A lysine on a helix of the bacterial small ribosomal subunit protein bS16 marks the site considered here. The starting binder, an antibody Fv, reaches it with both its heavy and light chains. All structures and binding outcomes that follow are computed predictions, and none has been measured.

Target sequence: MAVKMRLTRIGKKHAPFYRIVITDSRNARDGKILENLGTYDALKSTLVQLHQERVEFWLGQGAVPTDSVKRIYAQHKKTAVAA

Starting design: VH: EVQLVESGGGLVQPGGSLRLSCAASGFTISNYQMNWVRQAPGKGLEWVGEIKNKKKGYTTHYAESVKGRFTISRDDSKNSLYLQMNSLKTEDTAVYYCARAMYTLNDDGVVVVGFDPWGQGTTVTVSS VL: DIVMTQTPLSLSVTPGQPASISCKSSQSLVRSDGDNALNWVLQKPGQSPQRLIYEASTRLSGVPDRFSGSGSGTDFTLKISRVEAEDVGVYYCMQNYNLYTFGQGTKLEIK

Here is the predicted structure of the unmutated complex.
């Protein structure tokens, strides 16, 4: 089973909000969302919500993160450390 | 209940062999990197080796102190991890723990960030 | 190999007082993304080891907020703001920059 960790858009045209989601890559029709892992505000470049334990769980299940998810998560960790 | 349970420890003479087993329950090991860590009596923790998952080719790595003598294997269908120990030395006397890798993300992808859970340990005594 | 050196090796603390444990590595543990490959592990008496902190400062869920990790590069610190009886045990730092290496351990006792 190929499970992906990716972004899906939930905001309006001028409010680019995304969810980090788990999808099954075998489903080509927008892939069923298995779980929501957090919310990303693309305008502010900020993760406004993150379920860290669920991210860790799905990584352990072999979920494959997209390049966008990797960058957003890494940016979030750098911002949290600076604060 | 995520658990790891080691077995197969015992008393063995120097130069002998012993095979340890680690049974996982409450989760499936198939996608996890697995590890062995040991603790000599009255001493600190020492990493022994790792075995990667199937996607990473079941690649193994070992501490220099055991390289060439110890072999880690796994059987994902039995949810089990193994440590074959050959040419045992008195310095190998320790409690042996199995441990599951935990993961996070960074710019380079998925990385290990420690071990959870650890088993209860099984004792190996190498003595004349 | 990367050498991890802990100080002190033993620490006796009155309940309610702070404790501080130092961990130094023989080389930088900073990854290309700026994360520090440094973990803190606790082994309570008669128990198996357990994770406390990863990436130098990130506390695991369920770890009390009186535990904090800090540092970067080669110098790292674990602090307990108010030591409680349940905190007794041996604390290890562990690098995971290249394979894995533990420090010698710091035994925390209540006096």

Binder residues carry H: for the heavy chain or L: for the light chain, and target residues have no prefix. Numbering runs sequentially along each chain and follows no antibody scheme.

At the start, that lysine, K77, forms salt bridges with L:D35 and L:E55 and a hydrogen bond with the backbone of H:L105. In CDR-H3, H:Y103, H:L105 and H:V110 together cover L59, G60, P65 and Y73, while CDR-H1 rests along G60, Q61 and G62. Each step is made on the best design so far, called the reference, and compared with it.

## Step 1: L:55

Q: What does E to W at position L:55, in CDR-L2, do?

A: The design ranks worse, so the edit is dropped. Glutamate forms a salt bridge with K77, whereas tryptophan only lies against it. The hydrogen bonds from the H:L105 backbone to K77 and from L:Y54 to E56 also disappear. New contacts form, including a salt bridge between L:R51 and E56, but they apparently cannot make up for disturbing the lysine's polar partners.

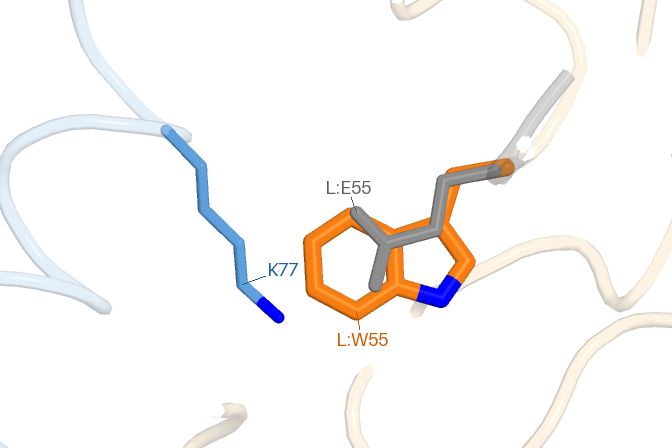
E to W at position L:55 beside K77, with the old side chain gray, the new one orange and the target in blue. These views use one predicted model apiece and draw its polar contacts as dashes; the text goes by what most predictions agree on, which may be fewer bonds.

## Step 2: H:105

Q: How does L to Y at position H:105, in CDR-H3, fare?

A: It ranks far worse, and leucine stays. Leucine nestles among L59, P65 and Y73, while the tyrosine variant has no reliably predicted placement. A long, rigid ring with a polar tip may not fit this hydrophobic patch.

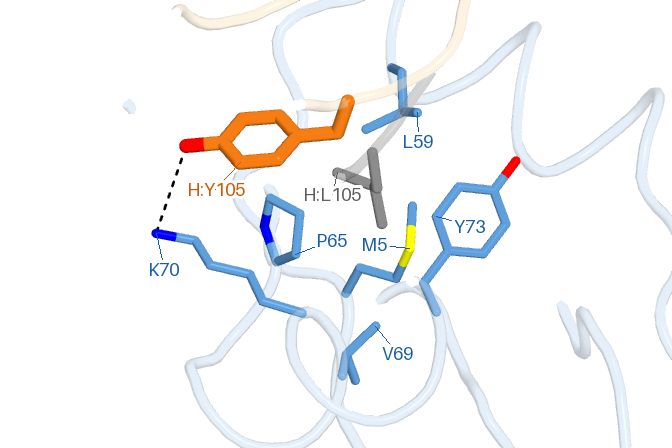
L to Y at position H:105, with target residues including L59, P65 and Y73.

## Step 3: H:109

Q: What follows from G to A at position H:109, in the same loop?

A: The ranking is far worse, and the reference stands. Glycine only grazes K70, and the alanine variant cannot be placed with confidence, so contacts explain little. The loop may need a backbone shape or a tight clearance that only glycine allows.

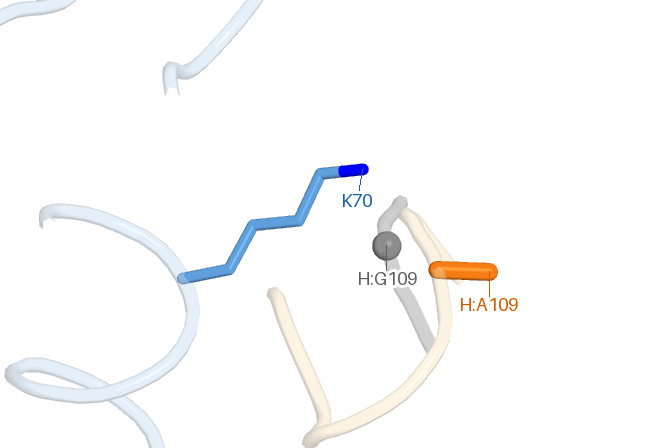
G to A at position H:109, shown with K70.

## Step 4: H:106

Q: Where does N to D at position H:106, also in CDR-H3, leave the design?

A: It ranks far worse and is set aside. Asparagine has only faint contact with K70, A74 and K77. An acid might seem a natural match for those lysines, yet no dependable complex is predicted. Since the size hardly changes, the new charge or the loss of the amide's hydrogen bond donor may be responsible.

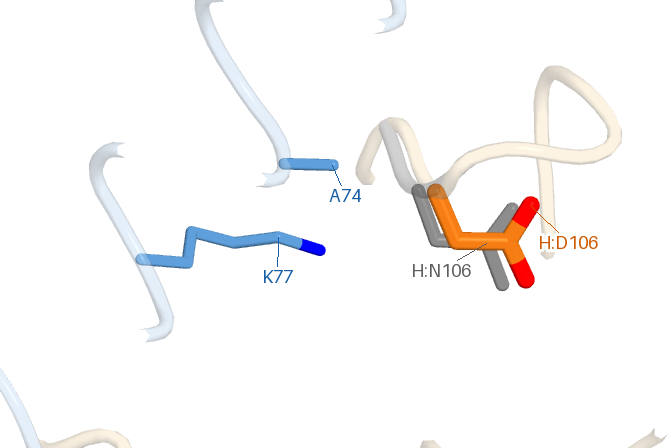
N to D at position H:106, shown with A74 and K77.

## Step 5: H:32 and H:104

Q: What happens with Y to Q at position H:32, in CDR-H1, together with T to L at position H:104, in CDR-H3?

A: The pair ranks far worse, and neither edit is kept. In the reference, the tyrosine lies against G60 and the threonine skims L59, Y73 and K77. The variant's arrangement on the target is uncertain. Losing the ring, replacing a small polar loop residue, or both could be the cause.

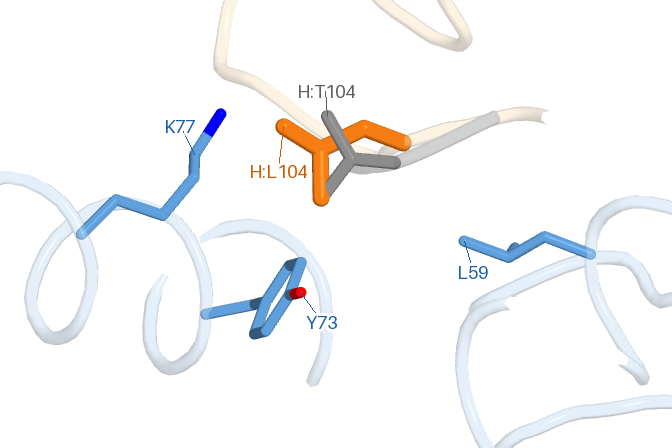
T to L at position H:104, shown with L59, Y73 and K77.

## Step 6: L:55

Q: How does E to D at position L:55 compare?

A: It ranks about the same, so the reference keeps glutamate. The shorter acid still forms the salt bridge with K77. Elsewhere, L:R51 gains a salt bridge with E56 and L:Y54 loses its hydrogen bond to Q52. Taken with the tryptophan result, this suggests that charge matters more here than exact length.

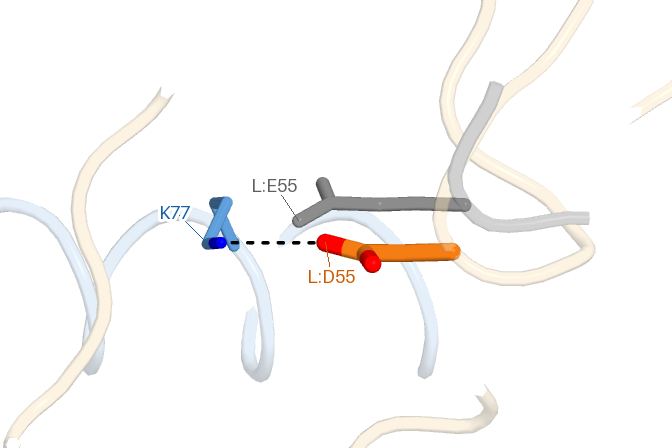
E to D at position L:55, shown with K77.

## Step 7: H:32

Q: What is the effect of Y to H at position H:32?

A: This variant ranks worse, and tyrosine remains. Having no side chain, G60 exposes backbone on which a broad ring can rest. The smaller, more polar histidine may cover it less well, though the modelled complex is too uncertain to show this.

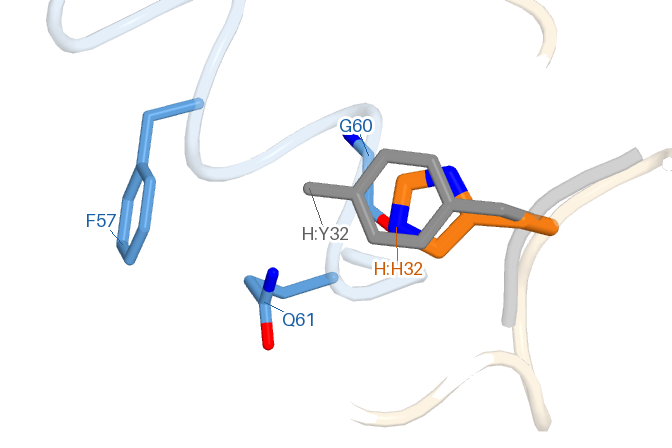
Y to H at position H:32, shown with F57, G60 and Q61.

## Step 8: H:107

Q: What comes of D to I at position H:107, in CDR-H3?

A: The design ranks better and becomes the reference. Aspartate's salt bridge with K78 gives way to isoleucine packing against R71. Arginine has a hydrocarbon stem beneath its charged tip, which can support a nonpolar neighbour. That packing is plausibly worth more here than a salt bridge competing with water.

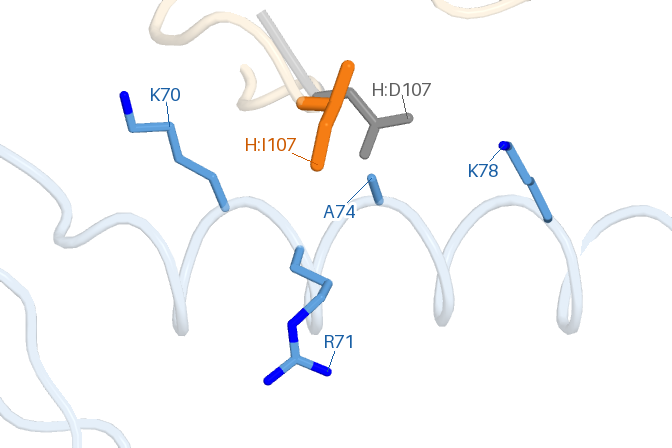
D to I at position H:107, shown with K70, R71, A74 and K78.

## Step 9: H:55

Q: How does the design respond to K to Y at position H:55, in CDR-H2?

A: It ranks far worse, so lysine is retained. Lysine has no lasting contact with the target. Tyrosine touches G62 and hydrogen bonds to the Q61 backbone, while H:N31 loses its own bond to that backbone. The new contact may simply displace an existing one, although that exchange does not explain so large a drop.

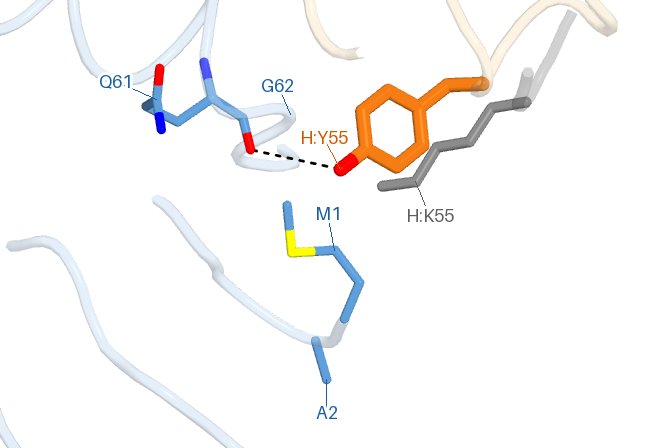
K to Y at position H:55, shown with M1, A2, Q61 and G62.

## Step 10: H:31 and H:32

Q: What do N to L at position H:31 and Y to H at position H:32 do together in CDR-H1?

A: Together they rank worse, and both are discarded. Leucine still leans on Q61 but cannot make asparagine's hydrogen bond to its backbone. Histidine keeps contact with G60 and adds a hydrogen bond to that residue's backbone. Histidine alone also ranks worse in step 7, so the loss cannot be pinned on leucine.

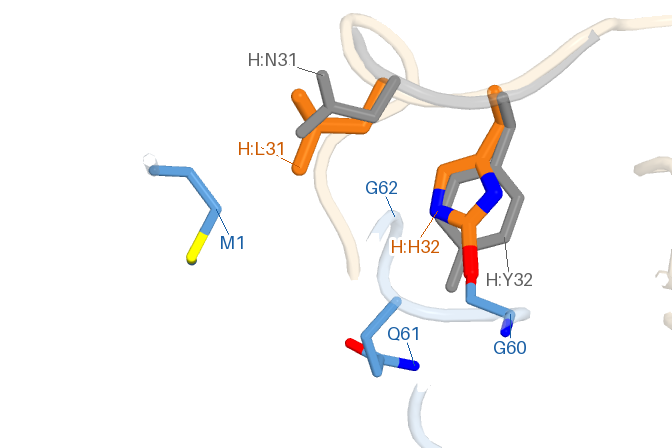
N to L at position H:31 and Y to H at position H:32, with the old binder laid onto the new pose beside M1, G60, Q61 and G62.

## Step 11: H:105

Q: Where does L to I at position H:105 rank?

A: It ranks better, and isoleucine joins the reference. The contacts with L59, P65 and Y73 persist, as does the backbone hydrogen bond to K77, and the side chain now also meets M5 and K70. Isoleucine has leucine's size but branches nearer the backbone. Given the tyrosine result, this patch seems to reward a well-shaped aliphatic group over added bulk.

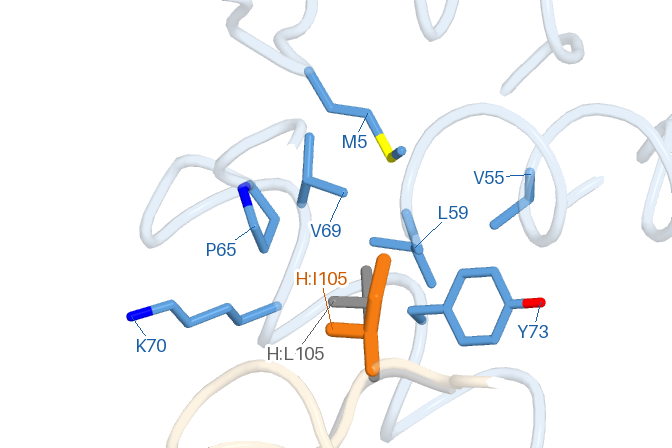
L to I at position H:105, with target residues including M5, L59, P65, K70 and Y73.

## Step 12: H:106 and L:60

Q: What results from N to S at position H:106 combined with L to A at position L:60, in CDR-L2?

A: The combination ranks better, and both edits enter the reference. Serine, like asparagine, only brushes K70 and K77. At L:60, a faint contact with E56 becomes an equally faint one with Q52. L:R31 also ends up near K77, a pairing of like charges that would not be expected to help. These contacts do not explain the gain, and neither edit can be credited alone.

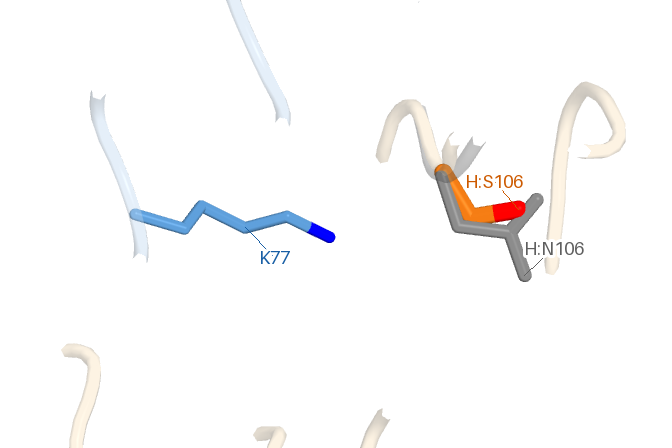
N to S at position H:106, shown with K77.

## Step 13: H:107

Q: What does I to L at position H:107 bring?

A: The ranking is essentially unchanged, and isoleucine stays. Both side chains rest against R71 and A74. This helix surface appears less particular about branching than the patch around H:105.

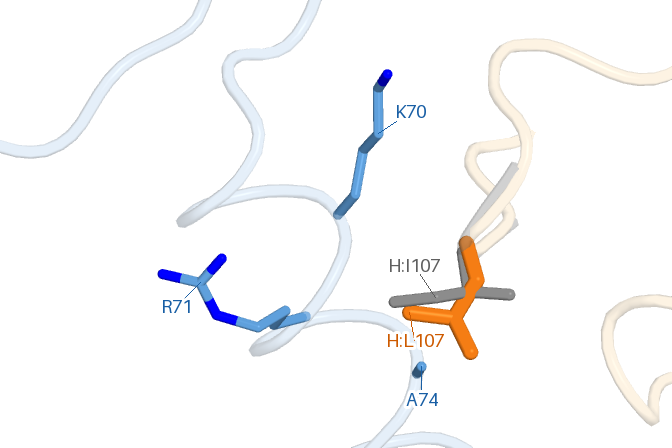
I to L at position H:107, shown with K70, R71 and A74.

## Step 14: H:106

Q: How does S to K at position H:106 turn out?

A: Lysine ranks far worse, so serine is kept. Where serine hardly meets K70 and K77, lysine puts a positive charge close to K77. The salt bridge from L:D35 to K77 is lost, and L:R31 is no longer near that lysine. Repulsion and the broken bridge are likely causes. Since aspartate also ranks far worse here, the position seems to suit a small, neutral residue.

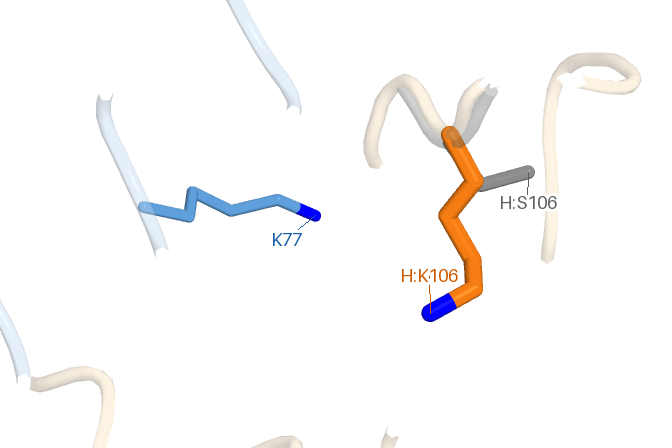
S to K at position H:106, shown with K77.

## Step 15: L:59

Q: What happens with R to Y at position L:59, in CDR-L2?

A: The design ranks about level with the reference, which keeps arginine. Either residue hydrogen bonds to Q52 through its own backbone, which probably explains why the side chain makes little difference.

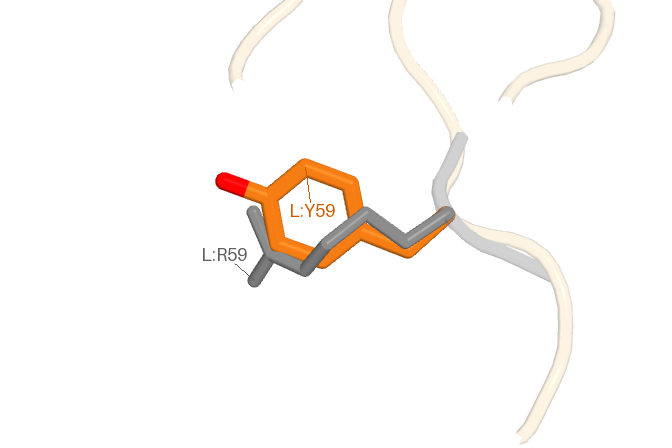
R to Y at position L:59, with no target residue close enough to be drawn.

## The overall best

The design from step 12 is the best of the series and ranks far better than the start, with a confidently predicted interface. It carries L to I at position H:105, N to S at position H:106, D to I at position H:107 and L to A at position L:60.

Final design: VH: EVQLVESGGGLVQPGGSLRLSCAASGFTISNYQMNWVRQAPGKGLEWVGEIKNKKKGYTTHYAESVKGRFTISRDDSKNSLYLQMNSLKTEDTAVYYCARAMYTISIDGVVVVGFDPWGQGTTVTVSS VL: DIVMTQTPLSLSVTPGQPASISCKSSQSLVRSDGDNALNWVLQKPGQSPQRLIYEASTRASGVPDRFSGSGSGTDFTLKISRVEAEDVGVYYCMQNYNLYTFGQGTKLEIK

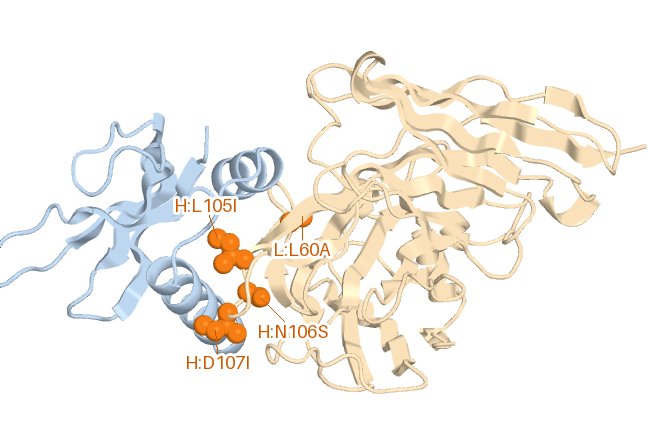
The whole final complex, with the target pale blue, the binder pale orange and the side chains that differ from the start as orange spheres.

## What this target wants

The predictions favor a hydrophobic CDR-H3 flanked by polar light chain contacts. Isoleucine does best among the residues tried at H:105, against M5, L59, P65, K70 and Y73, with H:Y103 and H:V110 packing alongside. At H:107, either isoleucine or leucine suits R71 and A74.

They also favor acidic partners for K77, supplied by L:D35 and by glutamate or aspartate at L:55. The preferred design has a small, neutral residue at H:106, glycine at H:109 and tyrosine at H:32, over G60.

The changes to avoid, by these predictions, are a large ring at H:105 or L:55, tyrosine at H:55, histidine at H:32, a charge of either sign at H:106, and even an added methyl group at H:109.